Designing a minibinder for a DinB-like protein

How does a small protein grip a surface that combines a cluster of polar histidines, an exposed strand with backbone hydrogen bonds to satisfy, and loops rich in oily side chains? That is the problem posed by our target, a DinB-like domain-containing protein from Bacillales.

Target sequence: MNKNIGIKDILVRFDEISKHYVRELDKYSLAELCRKPSENEWSLGQMYLHLPHSTLNLQLRLAEQCMALGGGSEEGGGKTEAGHAVFEQGSFPPVRIQVPADLQHTPPQPESKEQLVAKLEEARRRMHEIGASLQNIDPERLQRKATHPAVAFGALNAVEWFTMVEMHYRHHLLQKERLDAFLQTAELLD

Starting binder, 64 residues: MKADAILDYDAFFDYPPFDKDDGKYRPIFVSEKKLPNDKIELTFDVVDSDGKLLKTYKILGQIQ

Computed backbone of the complex, before any changes:
Amino acid sequence: MNKNIGIKDILVRFDEISKHYVRELDKYSLAELCRKPSENEWSLGQMYLHLPHSTLNLQLRLAEQCMALGGGSEEGGGKTEAGHAVFEQGSFPPVRIQVPADLQHTPPQPESKEQLVAKLEEARRRMHEIGASLQNIDPERLQRKATHPAVAFGALNAVEWFTMVEMHYRHHLLQKERLDAFLQTAELLD
Amino acid sequence: MKADAILDYDAFFDYPPFDKDDGKYRPIFVSEKKLPNDKIELTFDVVDSDGKLLKTYKILGQIQ
Repeated sequence: MNKNIGIKDILVRFDEISKHYVRELDKYSLAELCRKPSENEWSLGQMYLHLPHSTLNLQLRLAEQCMALGGGSEEGGGKTEAGHAVFEQGSFPPVRIQVPADLQHTPPQPESKEQLVAKLEEARRRMHEIGASLQNIDPERLQRKATHPAVAFGALNAVEWFTMVEMHYRHHLLQKERLDAFLQTAELLD
Repeated sequence: MKADAILDYDAFFDYPPFDKDDGKYRPIFVSEKKLPNDKIELTFDVVDSDGKLLKTYKILGQIQ
């Protein structure tokens, strides 16, 4: 496991995986992107929208909160046990959960491949913008932390929220692999 | 009534409701407990927009 990640190294890996997701879209029709394995699982297109949505509205938003003057908190705990494990290992746990129906949030289906590309590229631009800011950050700002109430990892600083973006994209490769297998099997049985 | 969904670990946590009729509830992570046989139990409190506790959920996860 490689824990020696500077901001530039994260951006290189993030660009590579984001471009991988974009290139893979050539494999699917829009109809395939919208096809769900069951009523209780996402389609590939829904997963593809989830990734940049999380980047833009969760991880990078909280990274910016930690970077802002007066933002974040030096008080409040640190990482949870799960948070320590994730950042030590440099990867999300490969865990599937059963989410009760009344707690589910379901991403929209994609409108087009062009929409998916545009969202992924927007997330890439924002990652590079935040990354540049982090390279010049006053080290004292890294004592400022933020939580998100639904995130199991605890209080994280700006670099940790930023670092999570690439780990999150990598994690969903497992889901993509399962969905690819589903689409190939469904095509053969049709 | 919707059926339960089987999602990857993070898919639930960071996507806000798209439907403005959801009452703007927010799940709050409470704890993660490791269980035998490569399972975990996640505990969430669900609150409304005013922070009032509506329900507590315990959700089982399976390590792949």

Every structure and outcome here is computed rather than measured, so real binding may differ. Each step mutates the parent, meaning the best design so far, and only an improved variant replaces it. Mutated residues always belong to the binder, and the partners they touch belong to the target.

1. Binder loop residue Asp14 only grazes the target near His50, Leu58 and His168. Is Asp14Met predicted to strengthen or weaken binding? Result: Predicted to strengthen it, and the variant becomes the parent. Met14 settles against target Leu58, Phe92 and His168. This partly oily patch probably suits an uncharged side chain better than a carboxylate with no steady partner.

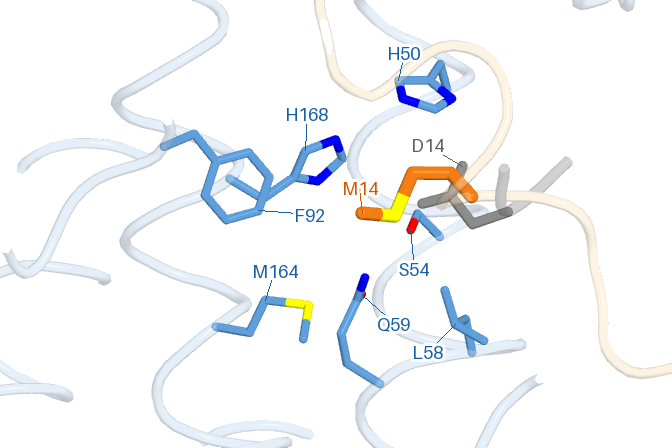
Asp14Met, with the old side chain gray, the new one orange, and target residues including Leu58, Phe92 and His168 blue. The close-ups each come from a single predicted structure, whose polar contacts are dashed; a bond that most other predictions lack is treated as absent in the text.

2. Tyr9Ala/Phe13Ala/Met14Gln changes binder loop residues that touch target Pro93, Val95 and Phe153 (Tyr9), Val151 and Phe153 (Phe13), and Leu58, Phe92 and His168 (Met14). How does it stack up against the parent? Result: Far behind in predicted binding. The binder cannot be placed reliably. Losing so much nonpolar surface is a plausible cause, though no single mutation can be blamed.

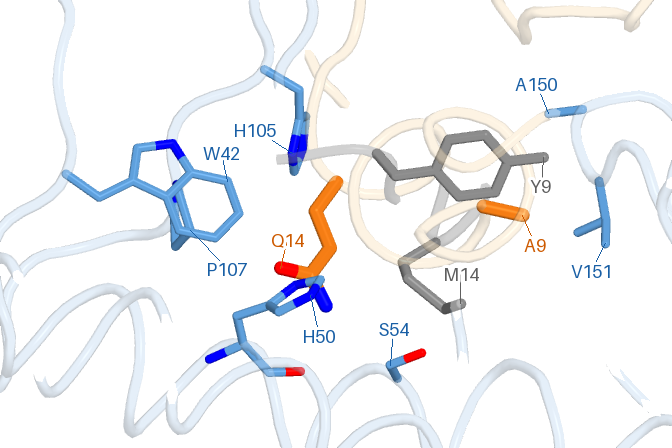
Met14Gln and Tyr9Ala, overlaid on the parent's pose, with target Trp42, His50, His105 and Val151.

3. Met14Asn/Phe44Tyr/Tyr57Arg replaces that same methionine and two strand residues: Phe44, against target Ala150, and Tyr57, which touches Pro100 and Leu103 and hydrogen-bonds to Asp102. Would this variant be preferred over the parent? Result: Yes, it is predicted to bind better, and all three mutations carry forward. Asn14 hydrogen-bonds to target His50 and His105, Tyr44 keeps Ala150, and Arg57 forms a salt bridge with Asp102. These polar pairings may together outweigh the methionine's lost packing.

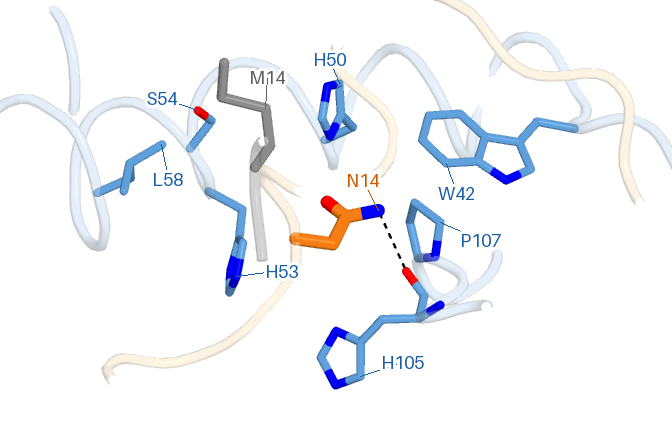
Met14Asn among target His50, His53, Leu58 and His105.

4. In the binder's strands, Ile6 touches target Arg96 and Gln98 and bonds to the Asn40 backbone, Val46 meets Leu103, and Lys55 pairs with Asp102. After Ile6Val/Val46Thr/Lys55Arg, how well does it bind? Result: Less well, by prediction, so the parent stays. Thr46 and Arg55 keep their partners, but Val6 retains only Arg96, suggesting that the shorter side chain contributes to the loss.

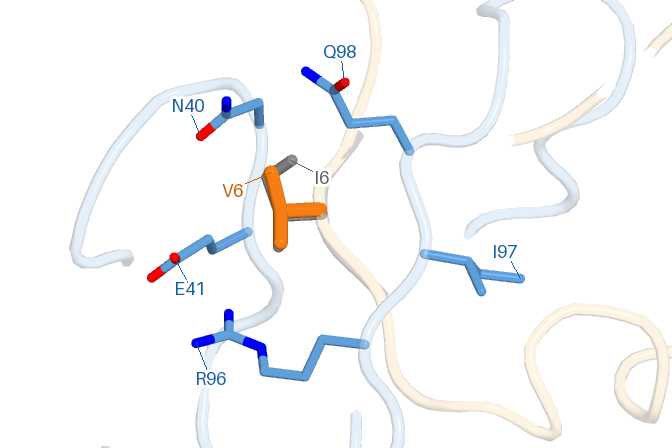
Ile6Val beside target Asn40, Arg96 and Gln98.

5. On the binder's first strand, Leu7 rests against target Trp42 and Val99, and Asp8 pairs with Arg178. Just beyond, Asp10 hydrogen-bonds to target His50, His168, His171 and His172. Is Leu7Arg/Asp8His/Asp10Glu likely to harm binding? Result: Yes, severe harm is predicted, and no dependable arrangement emerges. A charge in an oily spot, a lost salt bridge and an overlong acid among the histidines could each contribute.

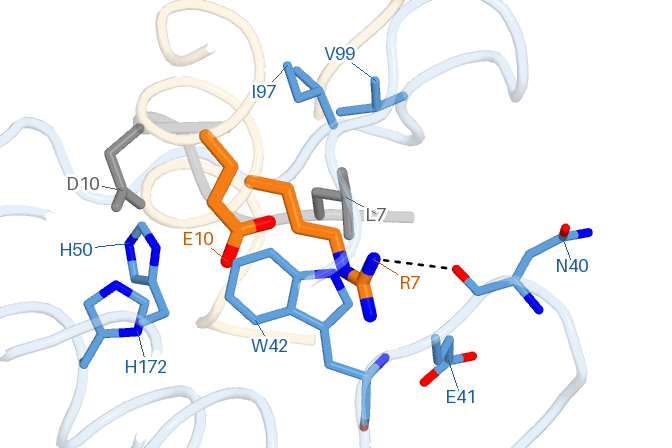
Asp10Glu and Leu7Arg with target Trp42, His50, Val99 and His172.

6. In the binder's loops, Tyr15 touches target Leu103 and His105, while Tyr25 and Asp50 have no consistent partner. Is Tyr15Val/Tyr25Lys/Asp50Asn predicted to strengthen or weaken binding? Result: Predicted to strengthen it, giving a new parent. Val15 lies against target His105 and Ala150, Lys25 forms a salt bridge with Asp102 and bonds through its backbone to His105, and Asn50 stays unengaged. The added charge pairing and compact valine may both help.

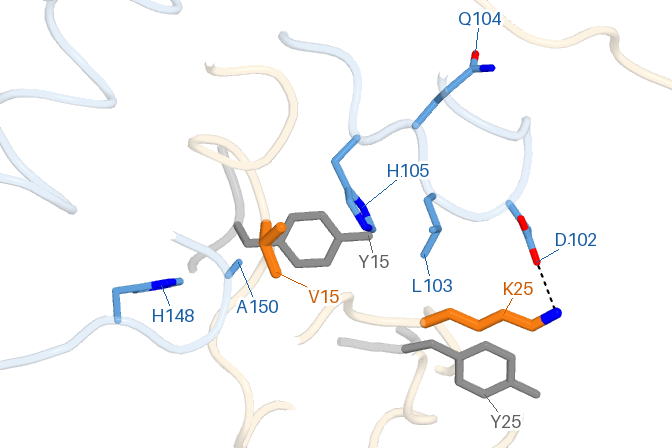
Tyr15Val and Tyr25Lys near target Asp102, Leu103, His105 and Ala150.

7. Binder Asp4 hydrogen-bonds to target Gln98, Ala5 pairs with the Val99 backbone, and Phe13 now nestles among Leu58, Phe92, Val151, Met164 and His168. How does Asp4Lys/Ala5Val/Phe13Ala compare with the parent? Result: Its predicted binding falls far behind. Val5 keeps the backbone pairing, but Lys4 loses the hydrogen bond and Ala13 has no lasting contact. Emptying the largely hydrophobic pocket probably adds to the cost at position 4.

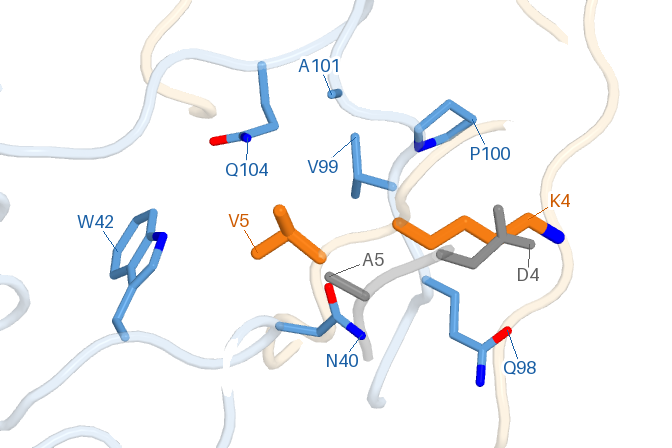
Ala5Val and Asp4Lys beside target Asn40, Gln98, Val99 and Gln104.

8. Binder Leu7 touches target Trp42 and Val99, Tyr9 touches Pro93, Val95 and Phe153, and Leu60, in the fourth strand, pairs with the Gln98 backbone. Would Leu7Tyr/Tyr9Phe/Leu60Ala be preferred? Result: No, the parent is expected to bind far better. Tyr7 gains hydrogen bonds but leaves Trp42, Phe9 loses its packing against Val95, and Ala60 loses the backbone bond. The fit along the target strand seems to loosen.

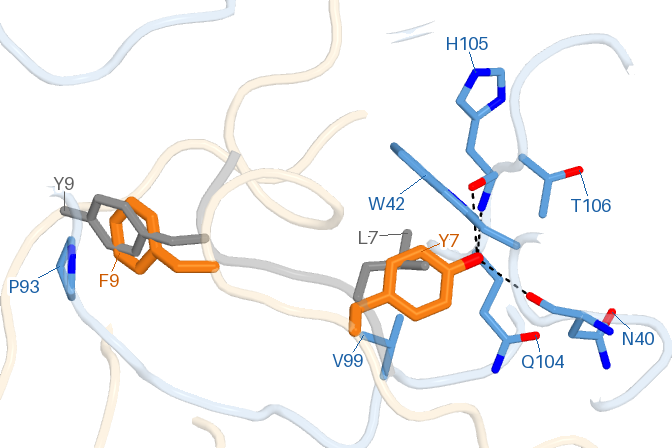
Leu7Tyr and Tyr9Phe with target Asn40, Trp42, Pro93 and Val99.

9. Binder loop residue Val15 leans on target His105 and Ala150. After Val15Asn alone, how well does the design bind? Result: Far less well, by prediction. Asn15 hydrogen-bonds to target His50 and the His105 backbone and meets Trp42, while binder Leu7 loses Trp42. The new bonds may come at the price of disturbing the surrounding packing.

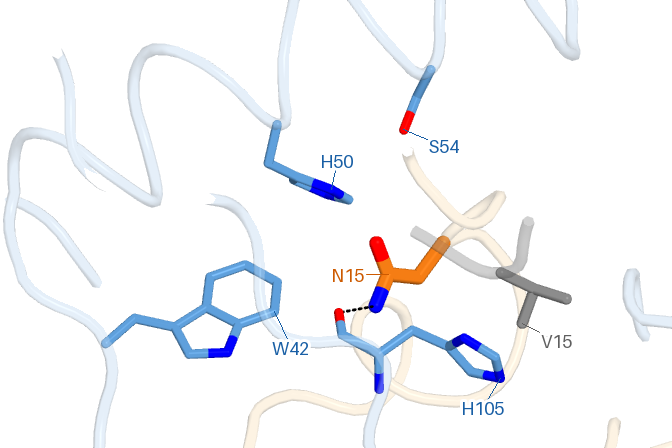
Val15Asn, with the parent overlaid on the new pose, near target Trp42, His50, Ser54 and His105.

10. Binder Phe18 covers target His148, Pro149 and Ala150, Ile28 also meets Pro149, and terminal Gln64 lies against Pro94 and Arg96. Is Phe18Met/Ile28Thr/Gln64Arg likely to be harmful? Result: Yes, weaker binding is predicted. Met18 and Thr28 touch only Pro149, and Arg64 keeps only its backbone bond to Pro94. Reduced loop coverage, or repulsion from target Arg96, may be responsible.

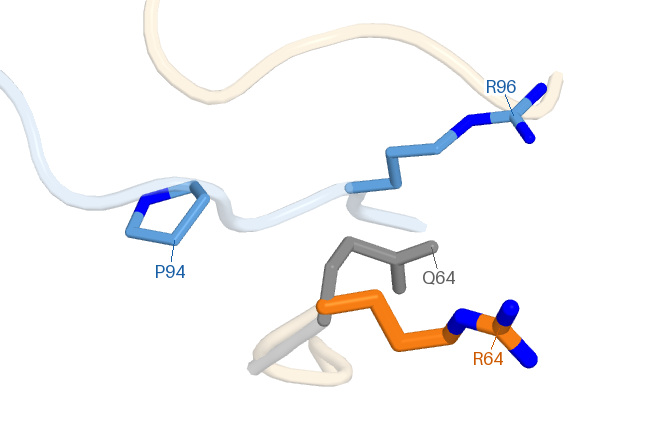
Gln64Arg beside target Pro94 and Arg96.

11. In the binder's loops, Lys2 brushes target Ala101, Ala11 touches Ile97, and Phe12 rests on Val99 and Leu103. Is Lys2Gln/Ala11Ile/Phe12Ile predicted to strengthen or weaken binding? Result: Predicted to weaken it greatly. Gln2 has no steady partner, Ile11 shifts to target Val99, and Ile12 moves to Ala150 and Val151. Both isoleucines are oily, so shape probably matters here as well as hydrophobicity.

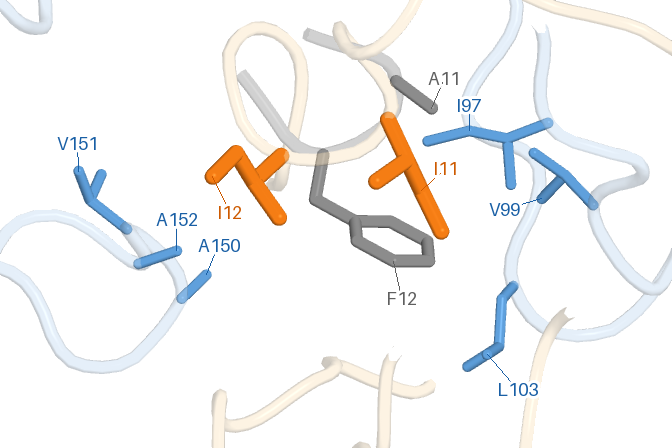
Phe12Ile and Ala11Ile among target Ile97, Val99, Leu103, Ala150 and Val151.

12. Near the binder's amino terminus, Asp4 hydrogen-bonds to target Gln98 and touches Val99. How does Asp4Thr stack up against the parent? Result: Far behind in modelled binding. Thr4 still touches Gln98 but loses the bond, and binder Ala3, Leu7 and Ala11 also lose contacts. The aspartate may hold this whole stretch in position.

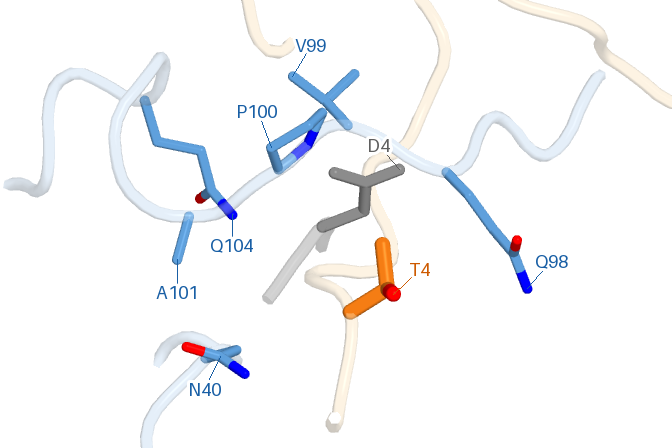
Asp4Thr near target Gln98, Val99 and Gln104.

13. Binder Tyr9 meets target Pro93, Val95 and Phe153, Asp10 hydrogen-bonds to His50, His168 and His172, and Gln64 touches Pro94 and Arg96. Would Tyr9Leu/Asp10Leu/Gln64Tyr be preferred? Result: No, the parent is predicted to bind much better. Tyr64 preserves its contacts, but Leu9 shifts its packing to Ile97, and Leu10 sits against Phe92, His168 and His171 without hydrogen bonds. Leaving those histidines without a polar partner is probably costly.

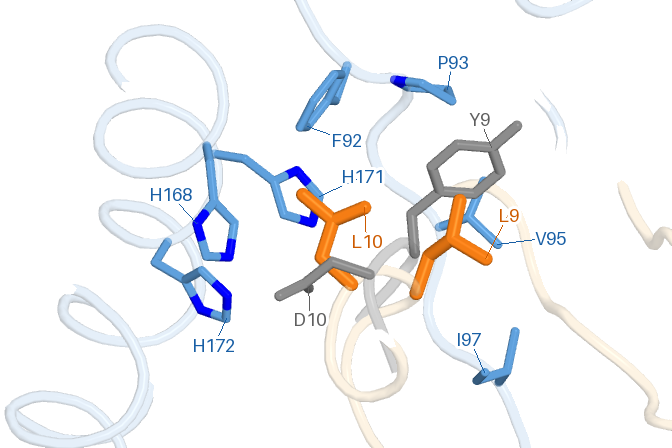
Asp10Leu and Tyr9Leu with target Phe92, Val95, Ile97, His168 and His172.

14. In the binder's strands, Leu7 touches target Trp42 and Val99, Glu32 skims Ala82, and Gln62 pairs with the Arg96 backbone. After Leu7Met/Glu32Ile/Gln62Trp, how well does it bind? Result: Less well than before, by prediction. Met7 loses Trp42, and Ile32 remains marginal. Trp62 adds packing against Arg96 and Ile97, but binder Leu42 and Ile63 lose their hold on that strand, perhaps through crowding.

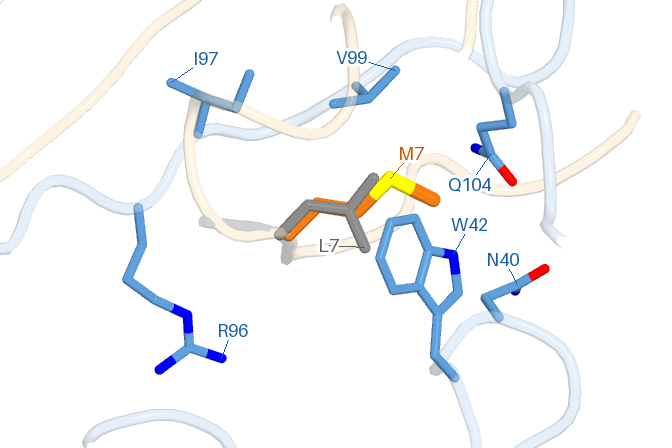
Leu7Met beside target Trp42, Ile97 and Val99.

15. Binder Ile6 lies across target Arg96 and Gln98, Phe12 covers Val99 and Leu103, and Leu60 bonds to the Gln98 backbone. Is Ile6Met/Phe12Gln/Leu60Phe likely to be harmful? Result: Yes, a large loss of binding is predicted. Met6 adds contacts and Phe60 keeps its bond, while Gln12 leaves for Ala150. Losing the aromatic ring is a reasonable suspect, though it is not tested alone.

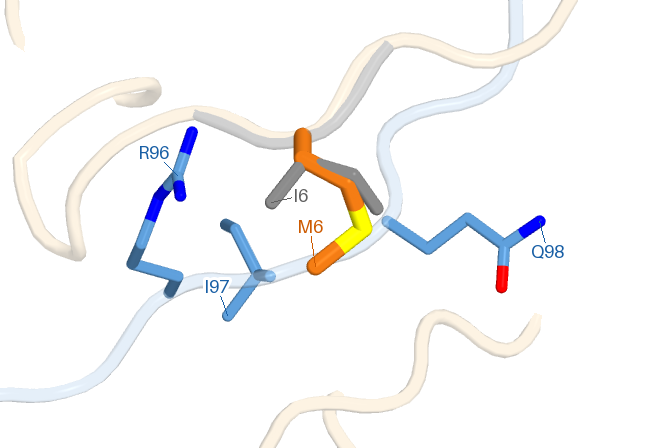
Ile6Met against target Arg96, Ile97 and Gln98.

16. Binder Leu7 contacts target Trp42 and Val99, Lys25 pairs with Asp102, and Arg26 scarcely reaches Leu103. Is Leu7Met/Lys25Ser/Arg26Leu predicted to strengthen or weaken binding? Result: Predicted to weaken it sharply. The binder's placement is too uncertain for contacts to explain why. Leu7Met also appears in the milder loss of step 14, so removing positive charge near Asp102 may add to the damage.

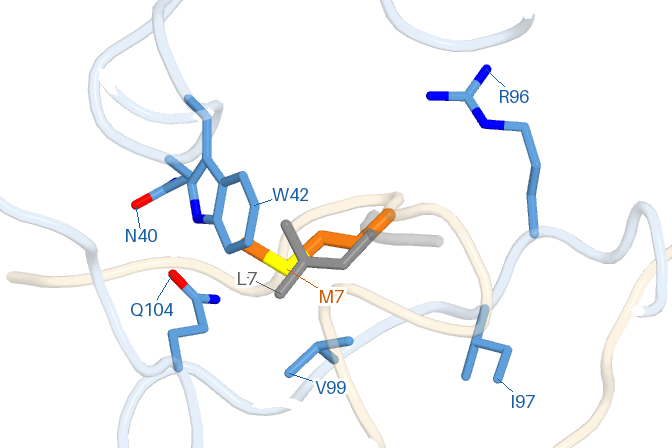
Leu7Met with target Asn40, Trp42, Val99 and Gln104.

17. Binder Tyr9 sits among target Pro93, Val95 and Phe153, Phe29 touches Ala152 and bonds to the Pro149 backbone, and Arg57 pairs with Asp102. How does Tyr9Trp/Phe29Met/Arg57Asn compare with the parent? Result: Far behind in predicted binding, with no trustworthy bound structure. The larger ring may not fit, and asparagine cannot supply the salt bridge, but both explanations are conjecture.

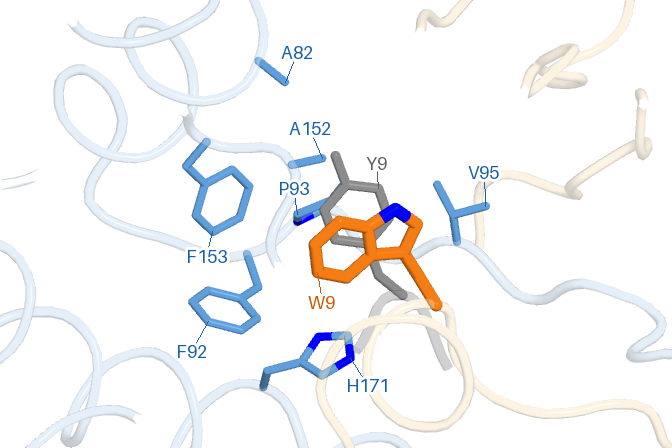
Tyr9Trp among target Phe92, Pro93, Val95 and Phe153.

The best design is therefore the one from step 6, which differs from the start by Asp14Asn/Tyr15Val/Tyr25Lys/Phe44Tyr/Asp50Asn/Tyr57Arg. It is predicted to bind far better than the starting binder, with a confidently modelled interface.

Final binder: MKADAILDYDAFFNVPPFDKDDGKKRPIFVSEKKLPNDKIELTYDVVDSNGKLLKTRKILGQIQ

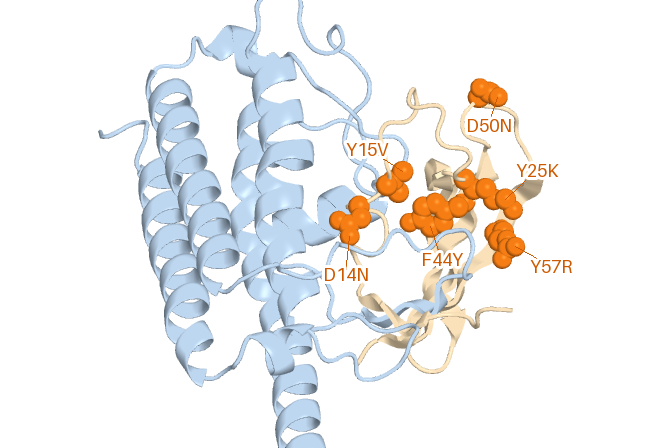
The final complex, with the target pale blue, the binder pale orange, and side chains that differ from the start as orange spheres.

So what does this target want? The predictions favor backbone pairing along target Pro94 to Val99, supplied by binder positions 5, 7, 9, 60, 62 and 64. They favor precisely placed polar groups: Asp4 for target Gln98, Asp10 for the histidine cluster, and an uncharged residue at 14, with asparagine reaching target His50 and His105 in the best design. Positive side chains at binder positions 25 and 57 complement target Asp102, while binder Asp8 answers target Arg178.

Around these, the favored designs keep well-fitted hydrophobic groups: Leu7 against target Trp42 and Val99, Tyr9 against Pro93 and Phe153, Phe12 against Val99 and Leu103, Phe13 in the pocket by Leu58 and Phe92, and Val15 and Phe18 by Ala150. The clearest things to avoid are threonine at binder position 4 and asparagine at 15, each predicted to be very costly alone. With less certainty, because those mutations come in groups, the predictions also disfavor removing these aromatic rings, replacing Leu7 or Asp10, and stripping the positive charges beside target Asp102.